Biochemist: The target is an archaeal molybdopterin synthase sulfur carrier subunit, and the binder is an 81-residue minibinder.

Target: MRVTVRFFAVYRDIAGGKEQQIEFDAHASVETLLEALFRRSPRLRQEIVDDDGNLREYVGVLANGRHVRDLKGLPTPLADGDVVSLFPPVAGGTP

Starting binder: MSKIKELIKEIEKFADENGLVMEYTLAEPDPENARLFALVYEEKNPEVAVVRTYAYDGEESVIKGLEEVLEKVKEYVEERQ

Computed backbone of the complex, before any changes:
């Protein structure tokens, strides 16, 4: 299965582009997707998760246009052809 | 030109004139399922957005979301002066 990741703002600079495609053998979640990205671009880990592995507050993660906080969070399952978007916090901390 | 595209161009122009960058994703399979994600950030500070919005309840919500982006970007520029 294949998932598309789209990067915004500073994440485009860190990842070296607007998107990547990542393949998984069987099952994927937002969490396994992020771990694959962090292996490719270790700087993304520091921007997106804290030392405990939780999403940093106000970092945006959309799965097919819906924020994962409105879904199952990091365990949210992904399917073939899904699109995940990553974007930085907004100033002032408003969601 | 649609209202959505007009608003996007207006925001992009204003942002560019003020050292800001707009990035967005727009999907328009049909008016009832139109959706938008957009953010604006300082060109010199891409680590944080100054405005971020997403609308996914169709064309009307996308238009309203874009109008809010434009309003908030103008407010931001006024306040930083």

Where is the site?

Structural biologist: On the target's sheet, around Phe8, Leu62 and Phe87, and the neighbouring loops. Nothing here has been made or tested; structures and binding effects alike are predictions.

Biochemist: Take the binder edits Y24F, R52M, Y54F and Y56F. Arg52 rests on target Phe87 and Val90, Tyr56 meets target Arg66, and the other tyrosines graze the target. Weaker or stronger?

Structural biologist: Predicted weaker, with no reliable pose. Every edit removes a polar group, but none can be singled out.

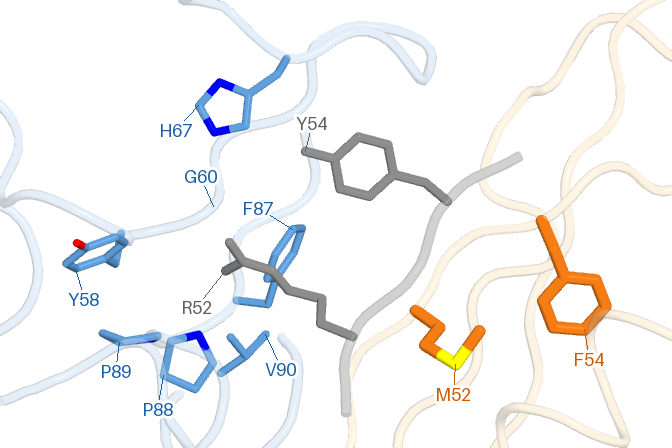
R52M and Y54F near target His67, Phe87 and Val90, with old side chains gray, new ones orange and target residues blue. Throughout, dashed lines are the polar contacts of just the one model drawn; only those that persist from model to model count as bonds in the text.

Biochemist: Tell me whether T25E, P46D, A49T and R52A affect binding. Thr25 brushes target Phe8, Pro46 and Ala49 make backbone hydrogen bonds to the target, and Arg52 lies against its Phe87.

Structural biologist: They seem to: predicted binding weakens, and the pose is uncertain. Acids may sit poorly beside these nonpolar surfaces.

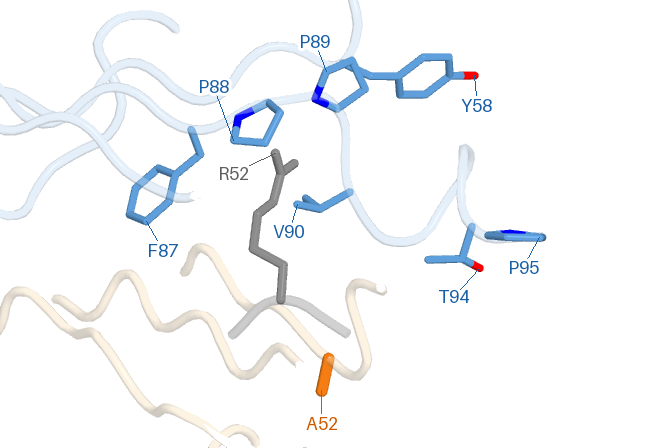
R52A near target Phe87 and Val90.

Biochemist: Rate P46D with A49E as positive, negative or null for affinity. Pro46 covers target Val10, and Ala49 covers target Val90.

Structural biologist: Negative, most likely; no convincing complex is predicted. Burying carboxylates against valines would cost them their water.

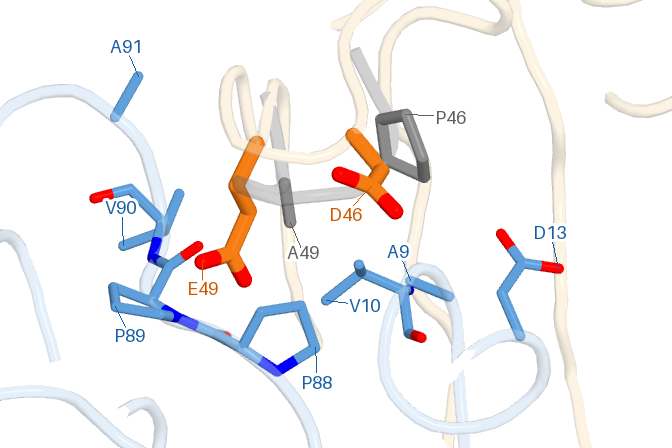
P46D and A49E near target Val10 and Val90.

Biochemist: Weaker or stronger with A27N, N33D and Y56S? Only Tyr56 has a steady contact, with target Arg66.

Structural biologist: Stronger, in the prediction, so this becomes the incumbent. Asp33 forms a salt bridge with target Arg66, while Asn27 and Ser56 barely reach the target. Binder Arg35 now bonds to the target's Asn64 backbone, though some contacts elsewhere are lost. The new charge pair plausibly helps, perhaps offsetting Arg35's closeness to Arg66.

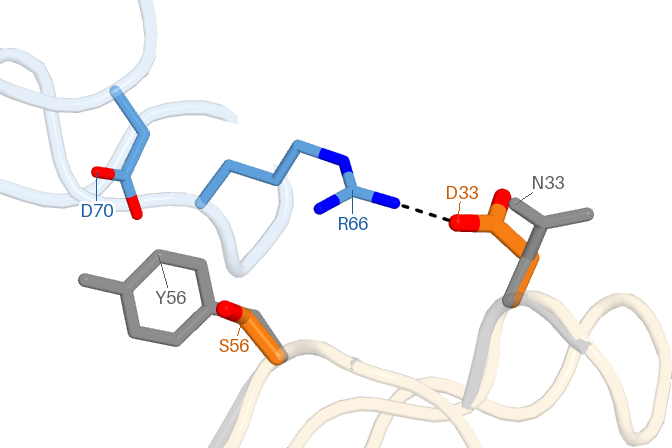
Y56S and N33D near target Arg66 and Asp70.

Biochemist: Do K5Y, T25V and D33N affect binding? Lys5 has no steady contact, Thr25 now lies on target Phe8 and Phe87, and Asp33 pairs with target Arg66.

Structural biologist: Apparently: modelled binding weakens, without a dependable pose. Neutral asparagine cannot keep the salt bridge, which may be the reason.

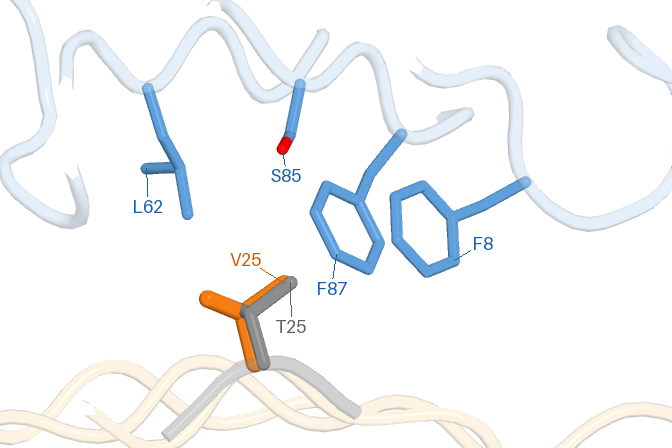
T25V near target Phe8, Leu62 and Phe87.

Biochemist: Rate R35L, A49P and V51I. Arg35 bonds to the target's Asn64 backbone, Ala49 bonds to its Ala91 backbone, and Val51 skims its Val90.

Structural biologist: Strongly negative, most likely, with no trustworthy pose predicted. Leucine's side chain cannot hydrogen-bond and proline lacks a backbone NH, so either attachment could suffer.

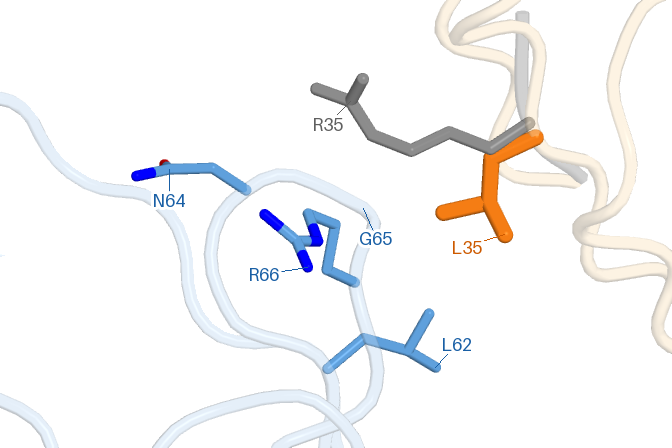
R35L near target Asn64, Gly65 and Arg66.

Biochemist: Weaker or stronger with R35A and A49V? Arg35 also lies along target Gly65 and Arg66, and Ala49 against target Val90.

Structural biologist: Predicted much weaker, and the placement is unresolved. Losing arginine's reach and hydrogen bond is a possible cause, but the edits come together.

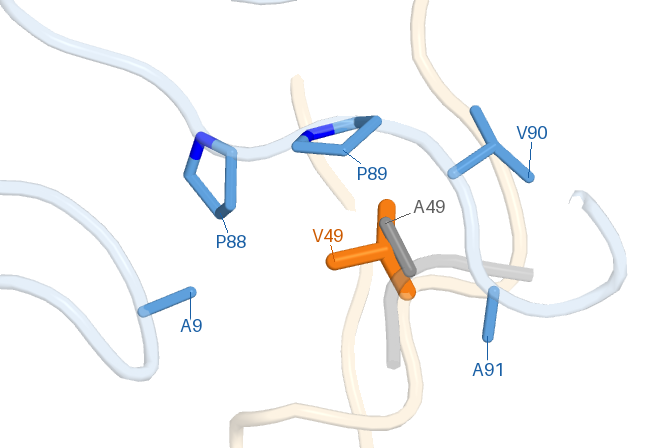
A49V near target Pro89, Val90 and Ala91.

Biochemist: Tell me whether E23L, T25V, R35N and V50L matter. Glu23 pairs with target Arg12, Thr25 meets target Phe8 and Phe87, Arg35 holds the target's Asn64 backbone, and Val50 grazes its Val90.

Structural biologist: They seem to: computed binding falls sharply, with no credible pose. Leucine forfeits the salt bridge, and asparagine may be too short to replace Arg35.

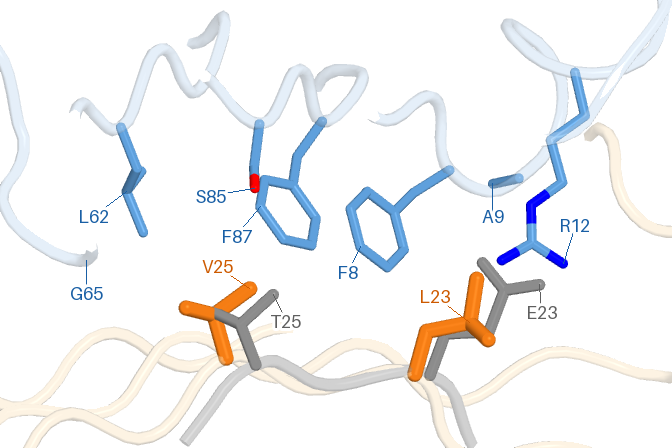
T25V and E23L near target Phe8, Arg12 and Phe87.

Biochemist: Rate T25V, L39I, A49V and R52Q. Thr25 and Leu39 touch target Phe87. Ala49 and Arg52 touch target Val90, and Arg52 bonds to the target backbone at Tyr58 and Pro88.

Structural biologist: Positive, by prediction, and all are carried forward. Val25 trades target Phe8 for Leu62, Ile39 stays on target Phe87, and Val49 spreads across target Pro88 to Val90. Gln52 keeps the backbone bonds. Better nonpolar packing probably helps. Both valines appeared in losing variants, which suggests their companion edits were responsible there.

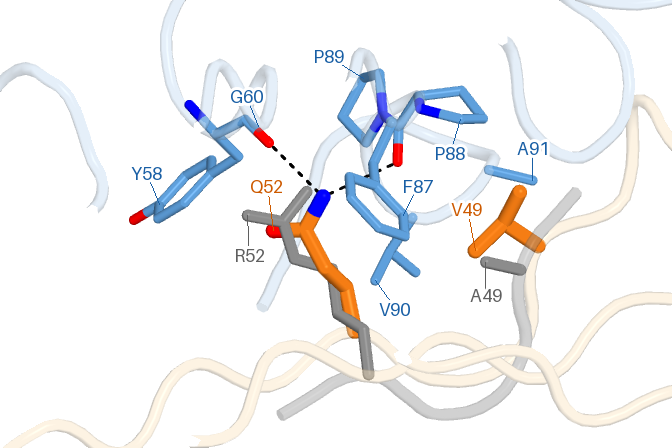
R52Q and A49V near target Tyr58, Pro88 and Val90.

Biochemist: Weaker or stronger with F37Y and E47G? Phe37 covers target Gly60, Leu62 and Phe87; Glu47 leans on target Val10.

Structural biologist: Predicted weaker. Tyr37 keeps those partners, but Gly47 hardly meets the target. Glycine may loosen the loop, or the hydroxyl may not suit the nonpolar patch.

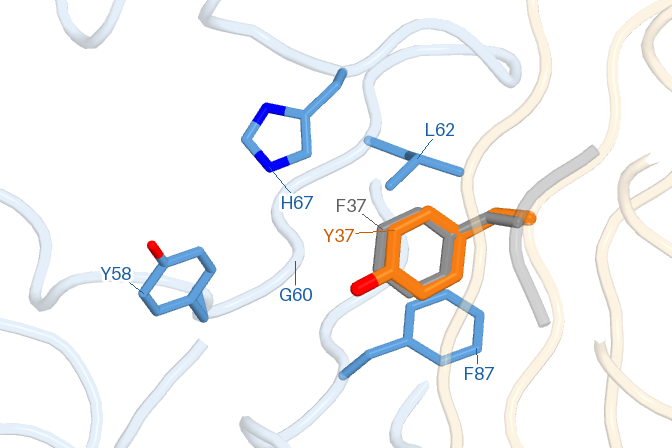
F37Y near target Gly60, Leu62 and Phe87.

Biochemist: Do N27Y, F37L, P46S and V51I change binding? Phe37 occupies that patch, Pro46 sits on target Ala9 and Val10, and the others make glancing contacts.

Structural biologist: It seems so: modelled binding weakens. Leu37 misses target Gly60. Ser46 gains a hydrogen bond to target Asp13 but loses the backbone bond to Val10. A smaller side chain at 37 and a floppier loop could both contribute.

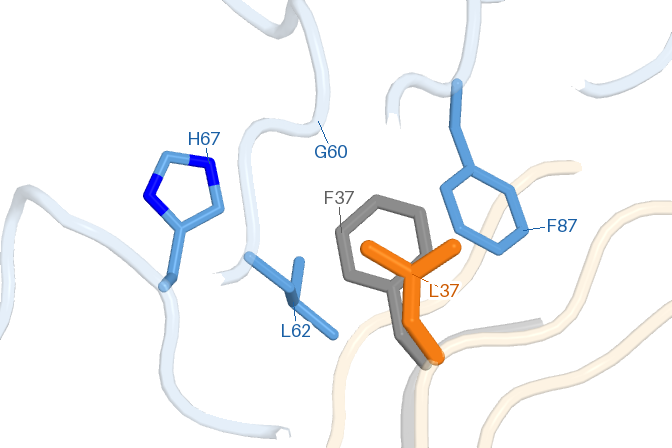
F37L near target Gly60, Leu62 and Phe87.

Biochemist: Rate E47A with V73A. Glu47 contacts target Val10; Val73, in a binder helix, has no steady target partner.

Structural biologist: Strongly positive, the prediction says, giving a new incumbent. Ala47 keeps that contact, Ala73 stays clear, and binder Tyr41 gains a hydrogen bond to target Arg12. Shedding a charge beside a valine may help, but the contacts don't explain so large a gain.

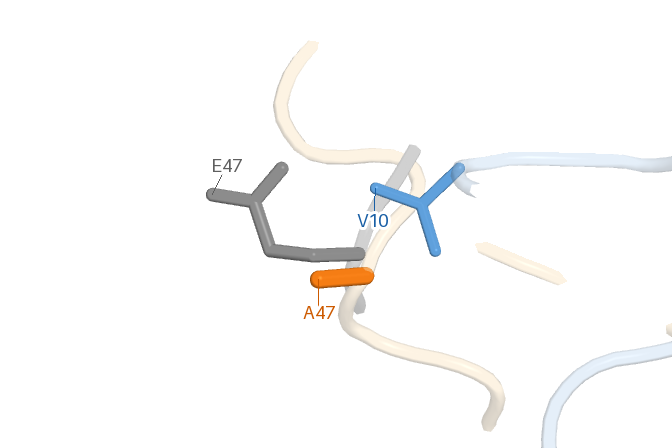
E47A beside target Val10.

Biochemist: Weaker or stronger with F37M and I39A? Both residues press on target Phe87, and Phe37 now also reaches target His67.

Structural biologist: Much weaker, as modelled. Met37 loses target His67, and the hydrogen bonds from binder Arg35 to Asn64 and Tyr41 to Arg12 disappear. Both new residues still touch target Phe87, but probably fill the centre less well.

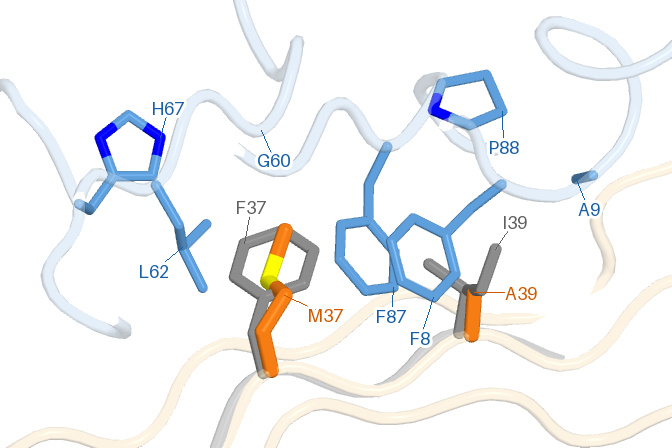
F37M and I39A near target Leu62, His67 and Phe87.

Biochemist: Tell me whether I39F, Y41H and A47H affect binding. Ile39 meets target Phe87, Tyr41 target Ala9 and Arg12, and Ala47 target Val10.

Structural biologist: They appear to: predicted binding drops steeply, leaving no firm pose. The added rings may crowd the interface, and His41 may not reach target Arg12.

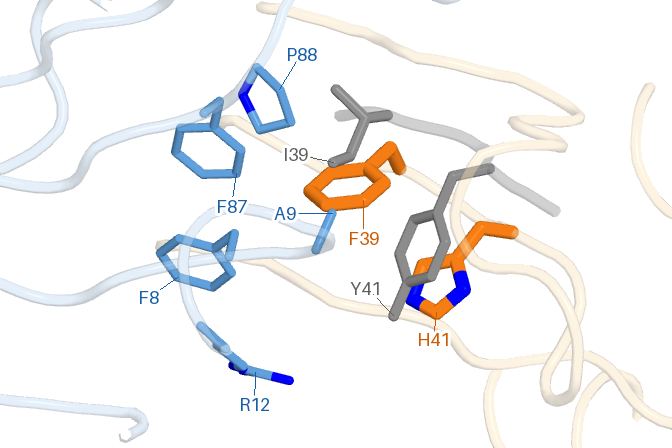
I39F and Y41H near target Ala9, Arg12 and Phe87.

Biochemist: Rate R35Q, I39M, Q52R and E79K. Arg35 and Gln52 bond to the target backbone, Ile39 rests on its Phe87, and Glu79 brushes its Pro95.

Structural biologist: Very negative, most likely, in the model. Met39 and Arg52 add packing, but Gln35 loses the backbone bonds, Lys79 has no steady partner, and binder Tyr41 releases target Arg12. Every variant replacing Arg35 has fared much worse, which implicates it without isolating it.

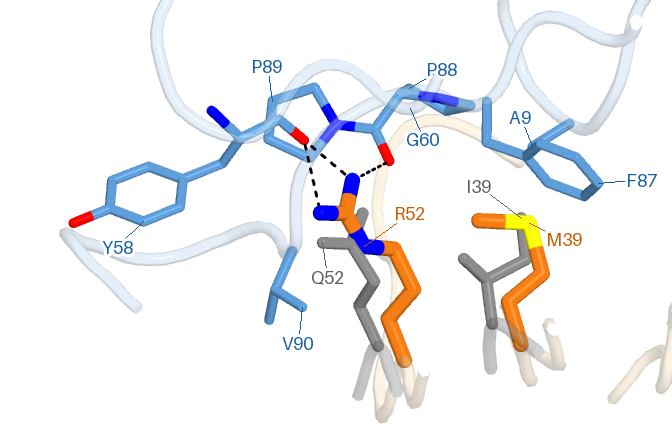
Q52R and I39M near target Tyr58, Phe87 and Pro88.

Biochemist: Weaker or stronger with P29E and V48L? Pro29 has no steady contact, and Val48 just reaches target Ala91.

Structural biologist: Predicted stronger, so both stay. Their contacts are essentially unchanged and offer no explanation.

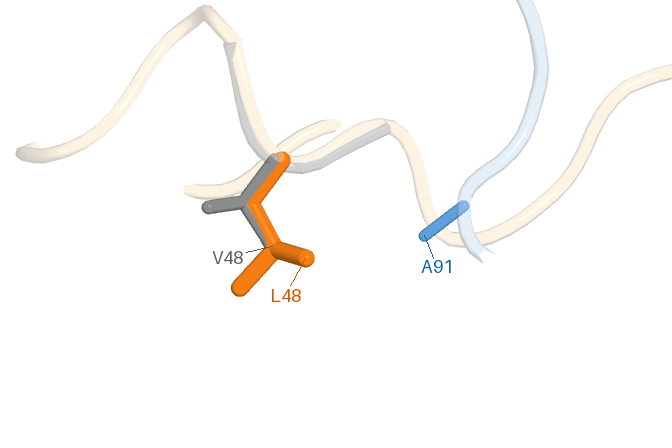
V48L beside target Ala91.

Biochemist: Which design is best overall?

Structural biologist: That last variant, predicted to bind far better than the start, with a confidently modelled interface. It carries T25V, A27N, P29E, N33D, L39I, E47A, V48L, A49V, R52Q, Y56S and V73A.

Final binder: MSKIKELIKEIEKFADENGLVMEYVLNEEDPEDARLFAIVYEEKNPALVVVQTYASDGEESVIKGLEEVLEKAKEYVEERQ

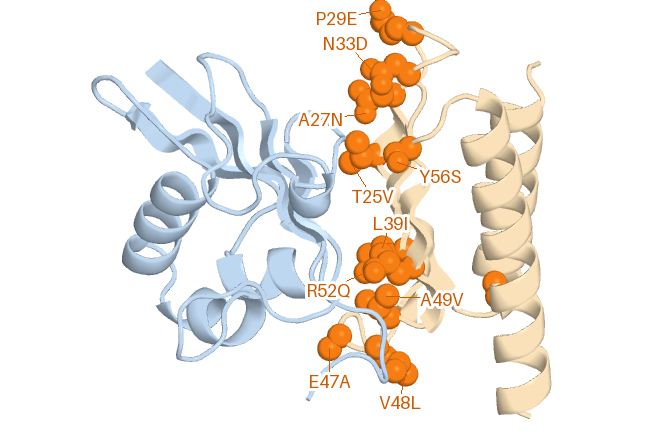
The final complex, with the target pale blue, the binder pale orange and side chains that differ from the start as orange spheres.

Biochemist: So what does this target want?

Structural biologist: The predictions favor a nonpolar centre, with binder Val25, Phe37 and Ile39 over the target's Phe8, Leu62 and Phe87 patch. They favor compact, uncharged loop residues: Pro46 and Ala47 on target Val10, and Val49 on target Pro88 to Val90.

Around these, they favor polar partners: binder Glu23 and Tyr41 for target Arg12, Asp33 for target Arg66, and Tyr54 for target His67 and Asp70, with Arg35 and Gln52 bonding to the target backbone.

They disfavor replacing binder Arg35 or Phe37, acids at 46 or 49, and large size changes at 39, though each warning rests on edits made in combination.